# Designing a minibinder for a TIGR02444 family protein

The target was a TIGR02444 family protein from Caulobacterales.

Target sequence: MRLWQWALEVYVRPSVAGACLSLQDGHGQNVPYLLWAAWRASEGRAADVKAAAQLVRRWDAEVGSPLRAIRRAIKPAWPGIDDGAREDFRNAVKDIELHGEKVLMESLEALSGEPGPALDVFDTLLEAARASGDPPRDGALRALSDALGGPAA

Starting binder: MEEIERLLEELAESKDPEEARRIAMEIVELLRELAEEGGLSEEEKEYYLEVILRIAVRNDNYYVWPFFGPV

Predicted structure:
Amino acid sequence: MRLWQWALEVYVRPSVAGACLSLQDGHGQNVPYLLWAAWRASEGRAADVKAAAQLVRRWDAEVGSPLRAIRRAIKPAWPGIDDGAREDFRNAVKDIELHGEKVLMESLEALSGEPGPALDVFDTLLEAARASGDPPRDGALRALSDALGGPAA
Amino acid sequence: MEEIERLLEELAESKDPEEARRIAMEIVELLRELAEEGGLSEEEKEYYLEVILRIAVRNDNYYVWPFFGPV
Repeated sequence: MRLWQWALEVYVRPSVAGACLSLQDGHGQNVPYLLWAAWRASEGRAADVKAAAQLVRRWDAEVGSPLRAIRRAIKPAWPGIDDGAREDFRNAVKDIELHGEKVLMESLEALSGEPGPALDVFDTLLEAARASGDPPRDGALRALSDALGGPAA
Repeated sequence: MEEIERLLEELAESKDPEEARRIAMEIVELLRELAEEGGLSEEEKEYYLEVILRIAVRNDNYYVWPFFGPV
């Protein structure tokens, strides 16, 4: 399955959404990057994890975070700017942010190898987290691994 | 397809994040079933999944999509 479709389908699950929110808000993790790691594990795809982490870090610093900052800055009313126009512009920024996430995930998929025998999801998440900096405590990554189906097989 | 569009309208009007998430899950299941039966192309499935996402983002419903976080 394509990574973008897979991510959209799994994310609506309450246990996945909860684990992702905890990782992002409580542990400073990049959710699209971790979902890529889980997806590549489930499909048994090899990857240069350091290159993926560097790509994600640079994309977030140069594109993702600046767009988020703009979206957040225009959430409150601005004296002298029409509220309806500001809200419409803010929605356009949200659309651009979403498109940027799709571009990133498609790029991560493109650097992933061919499908093979499944890898351990938790071990792959941990490898990815370590490649991107200070990993979260194992409980947070375990929660995401378990929500995605975990070691039940 | 008419049921998917009805559910998308319900999703767009929902003010309760938990109700929105349940509706989103129902839509995803219908899309999966239709695609498995050959009644929906993979491109059409992706389109509708993206519509769910845009509705959630427009409503600041991060329970459906946290990438943007609480805002």

All structures and binding outcomes here were computed, and none was measured experimentally.

## The binder's helices and C-terminal loop

The first mutant was p.Arg21Asn/p.Leu49Ala. In the binder, Arg21 of helix 2 rested on target Pro14, and Leu49 of helix 3 on target Gln5, Leu8 and Glu9. Predicted affinity fell relative to the reference, the best design so far, which here was the starting binder. Asn21 hydrogen-bonded to the target's Val12 backbone, but Ala49 only grazed the target. Lost packing was a plausible cost, though neither mutation was isolated.

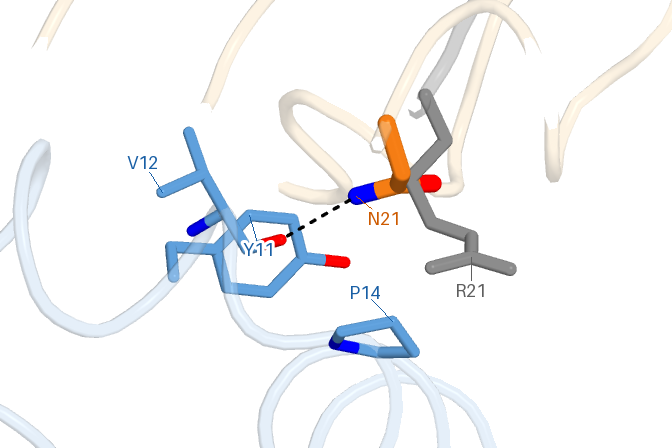
The p.Arg21Asn site, with the old side chain gray, the new one orange, and target Tyr11, Val12 and Pro14 blue. These views use one predicted model apiece and draw its polar contacts as dashes; the text goes by what most predictions agree on, which may be fewer bonds.

In the binder's loop, p.Pro66His/p.Phe67Gln replaced a proline lying against target Tyr11 and Leu21 and a phenylalanine contacting target Val31, Pro32, Leu35, Glu101 and Met105. This mutant was predicted to outperform the reference and replaced it. His66 took over the Val31 and Pro32 contacts and hydrogen-bonded to target Gln24 and Glu101, while Gln67 bonded to the target's Glu97 backbone. A polar ring may have suited this partly polar surface, but the gain belonged to the pair.

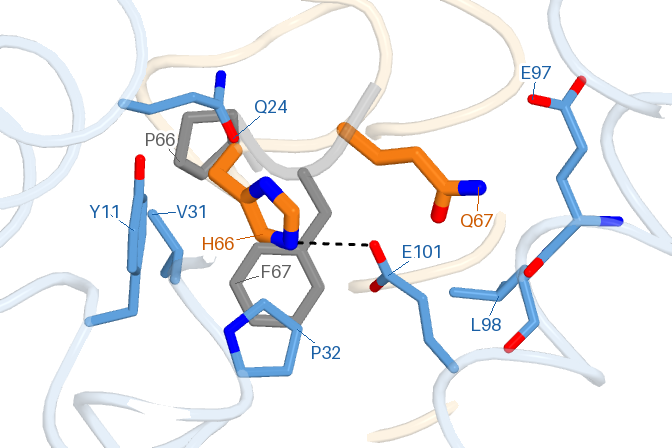
The p.Pro66His/p.Phe67Gln sites with target Tyr11, Gln24, Val31, Pro32, Glu97 and Glu101.

Next, p.Glu42Gly/p.Glu46Gln removed acids from helix 3: Glu42 had hydrogen-bonded to target Gln5, and Glu46 had formed a salt bridge with target Lys102. The prediction was a worse binder. Gly42 made no lasting contact and neutral Gln46 only brushed the target. Either loss could have mattered, as could glycine's tendency to loosen helices.

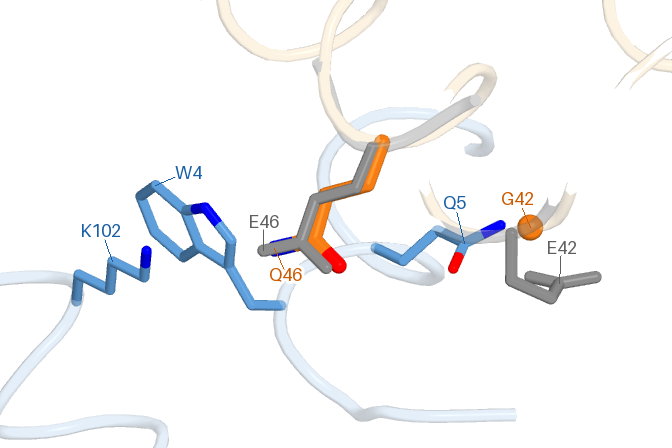
The p.Glu42Gly/p.Glu46Gln sites with target Trp4, Gln5 and Lys102.

## The loop's rings and the contact with target Glu9

The mutant p.His66Leu/p.Phe68Met altered the histidine bonded to target Gln24 and Glu101, and a phenylalanine lying on target Arg71, Lys94 and Glu97. It pushed predicted binding sharply downward. Met68 kept those neighbors, whereas Leu66 packed around target Tyr11, Cys20 and Leu21 without the hydrogen bonds. Their loss was a likely cause, although Met68 may have contributed.

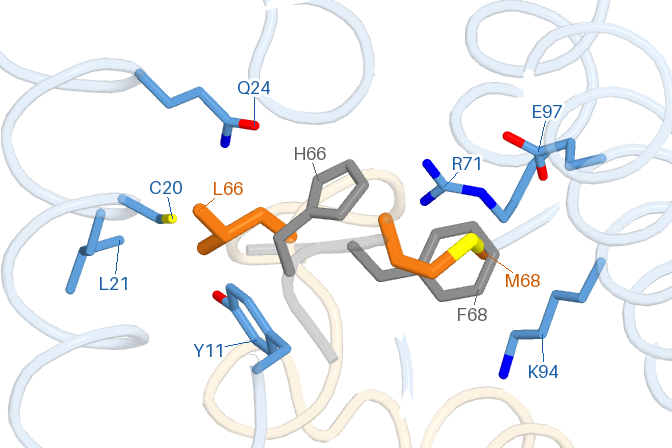
The p.His66Leu/p.Phe68Met sites with target Tyr11, Cys20, Leu21, Gln24, Arg71 and Lys94.

On helix 3, p.Lys45Tyr replaced the salt-bridge partner of target Glu9. In the model, it seemed unfavorable to binding. Tyr45 lay against target Gln5 and Glu9 and hydrogen-bonded to the latter, but a neutral hydroxyl probably substituted poorly for a positive charge.

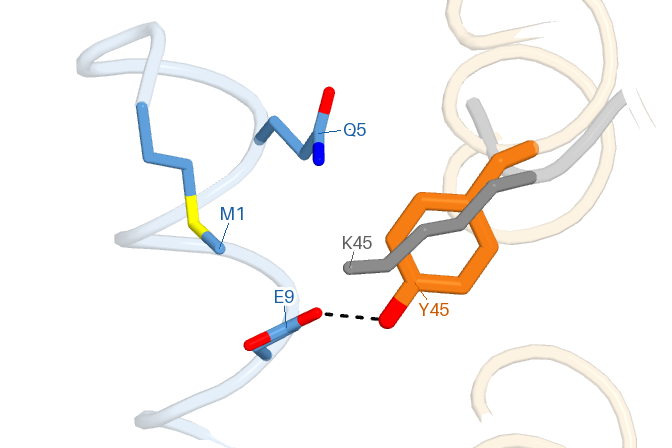
The p.Lys45Tyr site with target Met1, Gln5 and Glu9.

With p.Phe68Trp, the binder gained a larger ring where Phe68 had met target Arg71, Lys94 and Glu97. Its computed affinity fell. Trp68 contacted target Arg68 and Glu101 instead, and binder Tyr62 lost its backbone hydrogen bond to target Tyr11. The extra bulk may have displaced the loop.

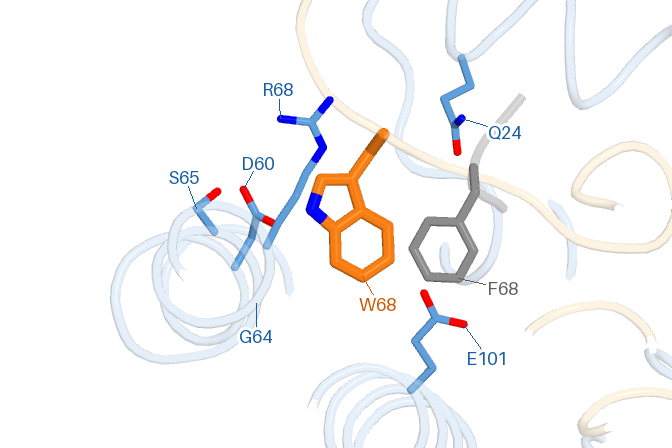
The p.Phe68Trp site, with the old binder laid onto the new pose, near target Gln24, Asp60, Arg68 and Glu101.

The mutation p.Trp65Met removed a loop indole that nestled against target Ala7, Leu8, Tyr11 and Leu35 and hydrogen-bonded to target Glu101. The mutant was predicted to perform far worse than the reference. Met65 scarcely reached Leu8 and Tyr11. Although hydrophobic, methionine lacked the broad ring and hydrogen-bond donor that this pocket apparently favored.

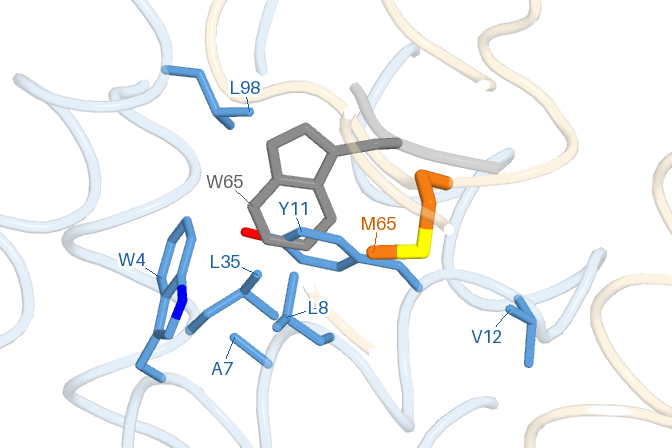
The p.Trp65Met site with target Ala7, Leu8, Tyr11 and Leu35.

## The interface margins and target helix contacts

In p.Met25Gln/p.Pro70Ile, the binder exchanged a helix 2 methionine touching target Val12 and Pro14, and a loop proline touching target Asp25. The computed result was a better binder, which became the reference. Gln25 retained the Val12 contact, while Ile70 stayed on Asp25 and added a backbone hydrogen bond to target Arg68. Replacing proline frees a backbone NH and relaxes the chain, which might have helped, but neither mutation was tested alone.

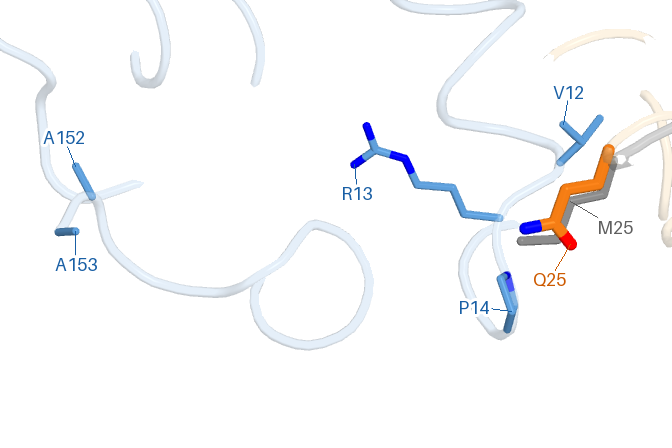
The p.Met25Gln site with target Val12, Arg13 and Pro14.

The pair p.Leu49Lys/p.Val64His changed the leucine covering target Gln5, Leu8 and Glu9, and a loop valine that only skimmed target Tyr11 and Val12. It drove modelled binding steeply down. Lys49 gained a salt bridge to Glu9 and hydrogen bonds to Gln5 but left Leu8, and His64 made little contact. Binder Glu46 also lost target Lys102. The new polar bonds perhaps could not repay these losses, whichever mutation caused them.

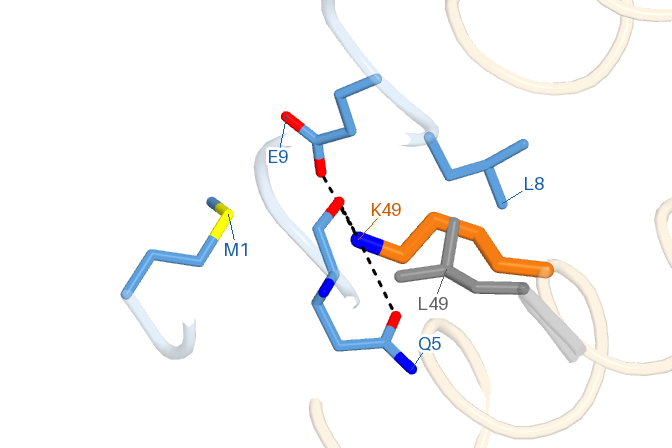
The p.Leu49Lys site with target Gln5, Leu8 and Glu9.

At the binder's C terminus, p.Val71Asp replaced a residue that bonded through its backbone to target Arg72. It appeared inconsequential for predicted binding and was not carried forward. Asp71 kept that bond and added a salt bridge to target Lys75. At a chain end, competition from water may have left such a bridge worth little.

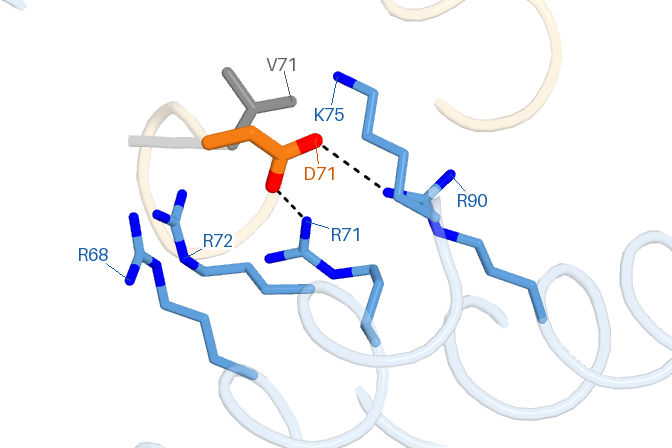
The p.Val71Asp site with target Arg68, Arg72 and Lys75.

## Around target Lys102, Tyr11 and Val12

Through p.Glu46Thr, the binder lost a glutamate that by then formed salt bridges with target Arg2 and Lys102 and leaned on target Trp4. Predicted affinity fell a long way. Thr46 offered only a hydrogen bond to target Gln5, presumably being too short, and lacking the charge, to engage the basic residues.

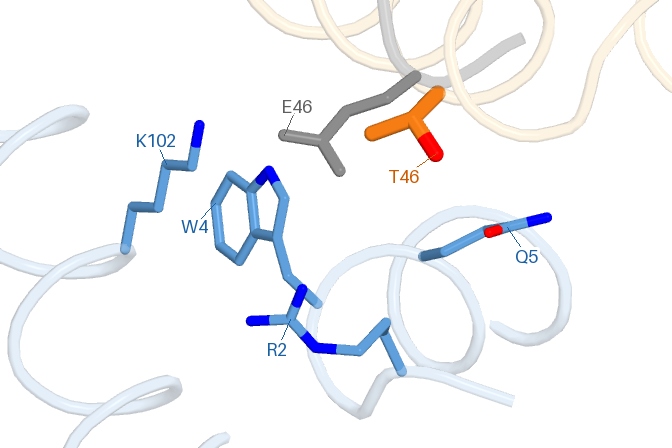
The p.Glu46Thr site with target Arg2, Trp4, Gln5 and Lys102.

The mutant p.Arg21Lys/p.Glu46Asp conserved charge while replacing that glutamate and Arg21, which now hydrogen-bonded to the target's Val12 backbone and packed against Val12 and Pro14. It was predicted to perform much worse than the reference. Lys21 kept only Pro14, and Asp46 turned to target Gln5 without either salt bridge. Charge alone seemed insufficient at one or both positions, where reach and shape had also changed.

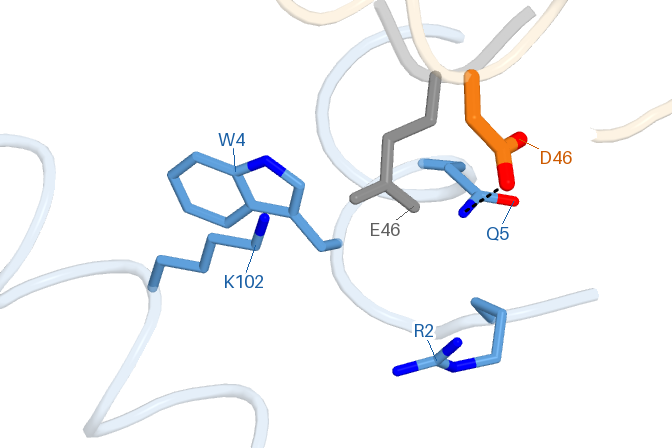
The p.Glu46Asp site with target Arg2, Trp4, Gln5 and Lys102.

In p.Leu49Val/p.His66Arg, the changes fell on the leucine over target Gln5, Leu8 and Glu9, and the histidine set among target Tyr11, Gln24, Val31, Pro32 and Glu101. The model indicated a far worse binder. Val49 no longer reached Glu9, while Arg66 formed a salt bridge with Glu101 but gave up Val31 and the hydrogen bonds to Tyr11 and Gln24. A poorer fit at either site could have been responsible.

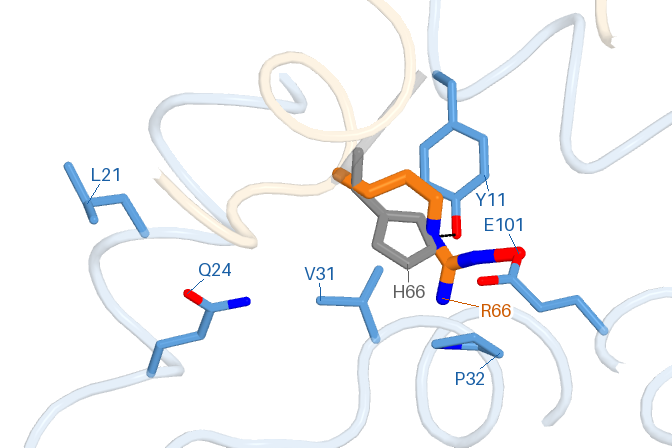
The p.His66Arg site with target Tyr11, Gln24, Val31, Pro32 and Glu101.

The single mutation p.Arg21Glu reversed the charge of the binder residue at target Val12 and Pro14. It sent predicted binding sharply downward. Glu21 touched only Pro14, and binder Ala24 and Gln25 slipped off Val12. A carboxylate cannot donate a hydrogen bond to a backbone carbonyl, which probably explained part of the loss.

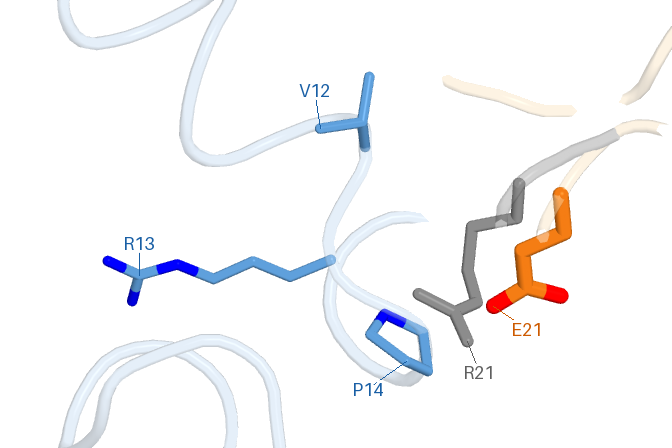
The p.Arg21Glu site with target Val12, Arg13 and Pro14.

With p.Arg21Ala, the same arginine on target Val12 and Pro14 shrank to a methyl group. This seemed strongly unfavorable to computed binding. Ala21 hardly met Val12, and no other contacts were lost. Arginine's own packing and hydrogen bonding therefore appeared valuable, since the loss occurred even without an added negative charge.

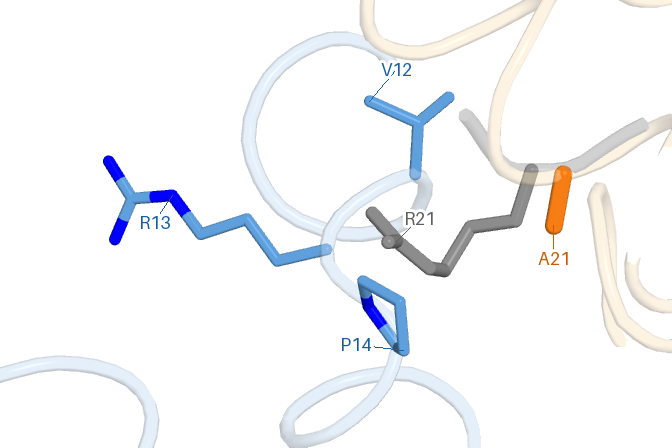
The p.Arg21Ala site with target Val12, Arg13 and Pro14.

## Around target Asp95 and Leu98

The binder was next modified by p.Leu53Ala, trimming a helix 3 leucine that contacted target Trp4, Leu8 and Leu98. Predicted affinity rose, and this mutant became the reference. Ala53 retained only Leu98, but binder Glu50, Arg54 and Trp65 gained packing against target Trp4, Asp95 and Leu98, respectively, while binder Val57 left Leu98. The smaller side chain may have let its neighbors settle closer.

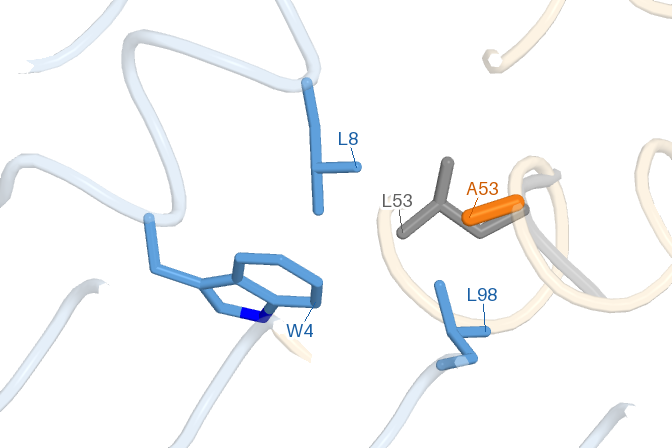
The p.Leu53Ala site with target Trp4, Leu8 and Leu98.

The mutant p.Arg21Met/p.Arg58Gln replaced the arginine at target Val12 and Pro14, and a helix 3 arginine that contacted target Asn91 and Lys94 and formed a salt bridge with Asp95. It was predicted to perform worse than the reference. Met21 kept only Pro14, and Gln58 exchanged the salt bridge for hydrogen bonds. The earlier single mutants pointed toward position 21, leaving the cost of Gln58 unknown.

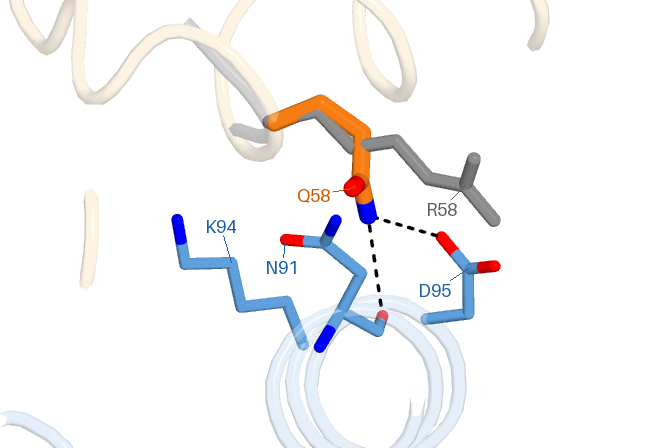
The p.Arg58Gln site with target Asn91, Lys94 and Asp95.

The mutation p.Trp65Tyr put a smaller ring where the indole touched target Ala7, Leu8, Tyr11, Leu35 and Leu98 and bonded to Glu101. The prediction was a worse binder. Tyr65 preserved the hydrogen bond and the Leu8 and Leu98 contacts but lost the others, suggesting that it filled the pocket incompletely.

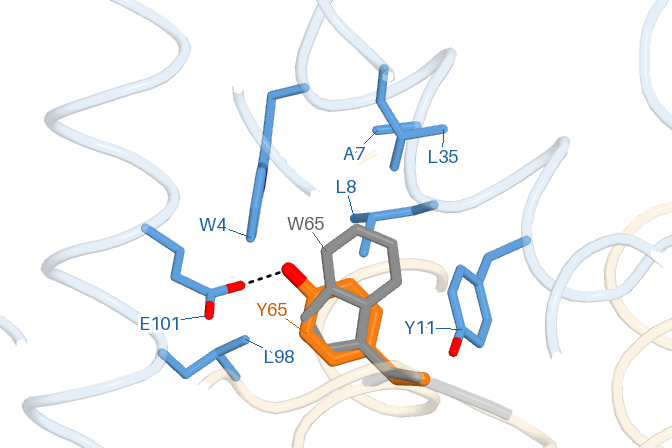
The p.Trp65Tyr site with target Ala7, Leu8, Tyr11, Leu35, Leu98 and Glu101.

## What the target wants from a binder

The best design carried p.Met25Gln/p.Leu53Ala/p.Pro66His/p.Phe67Gln/p.Pro70Ile. It was predicted to bind far better than the starting binder, with a confidently modelled interface.

Final binder: MEEIERLLEELAESKDPEEARRIAQEIVELLRELAEEGGLSEEEKEYYLEVIARIAVRNDNYYVWHQFGIV

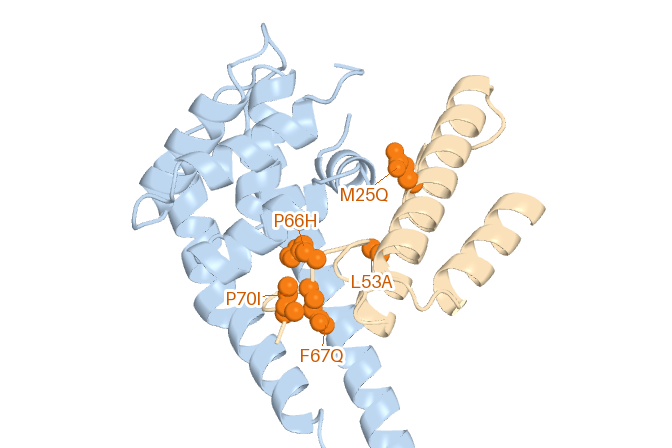
The final complex, with the target pale blue, the binder pale orange, and side chains differing from the start as orange spheres.

On the binder's helices, the predictions favored Arg21 for packing and hydrogen bonding at target Val12, positive Lys45 opposite target Glu9, and the long acid Glu46 reaching target Lys102. They preferred small Ala53 to leucine beside target Leu98. Hydrophobic Leu49 over target Leu8 also looked useful, although it was only changed in pairs.

In the loop, they favored the large indole of Trp65 between target Leu8, Tyr11 and Glu101, and phenylalanine over tryptophan at 68. His66, a ring able to both pack and hydrogen-bond near target Gln24, was supported only by paired changes, as were Gln25, Gln67 and Ile70.

The predictions argued against shortening or neutralizing the charged residues at 21, 45 and 46, shrinking Trp65, or trading a close fit for a new salt bridge.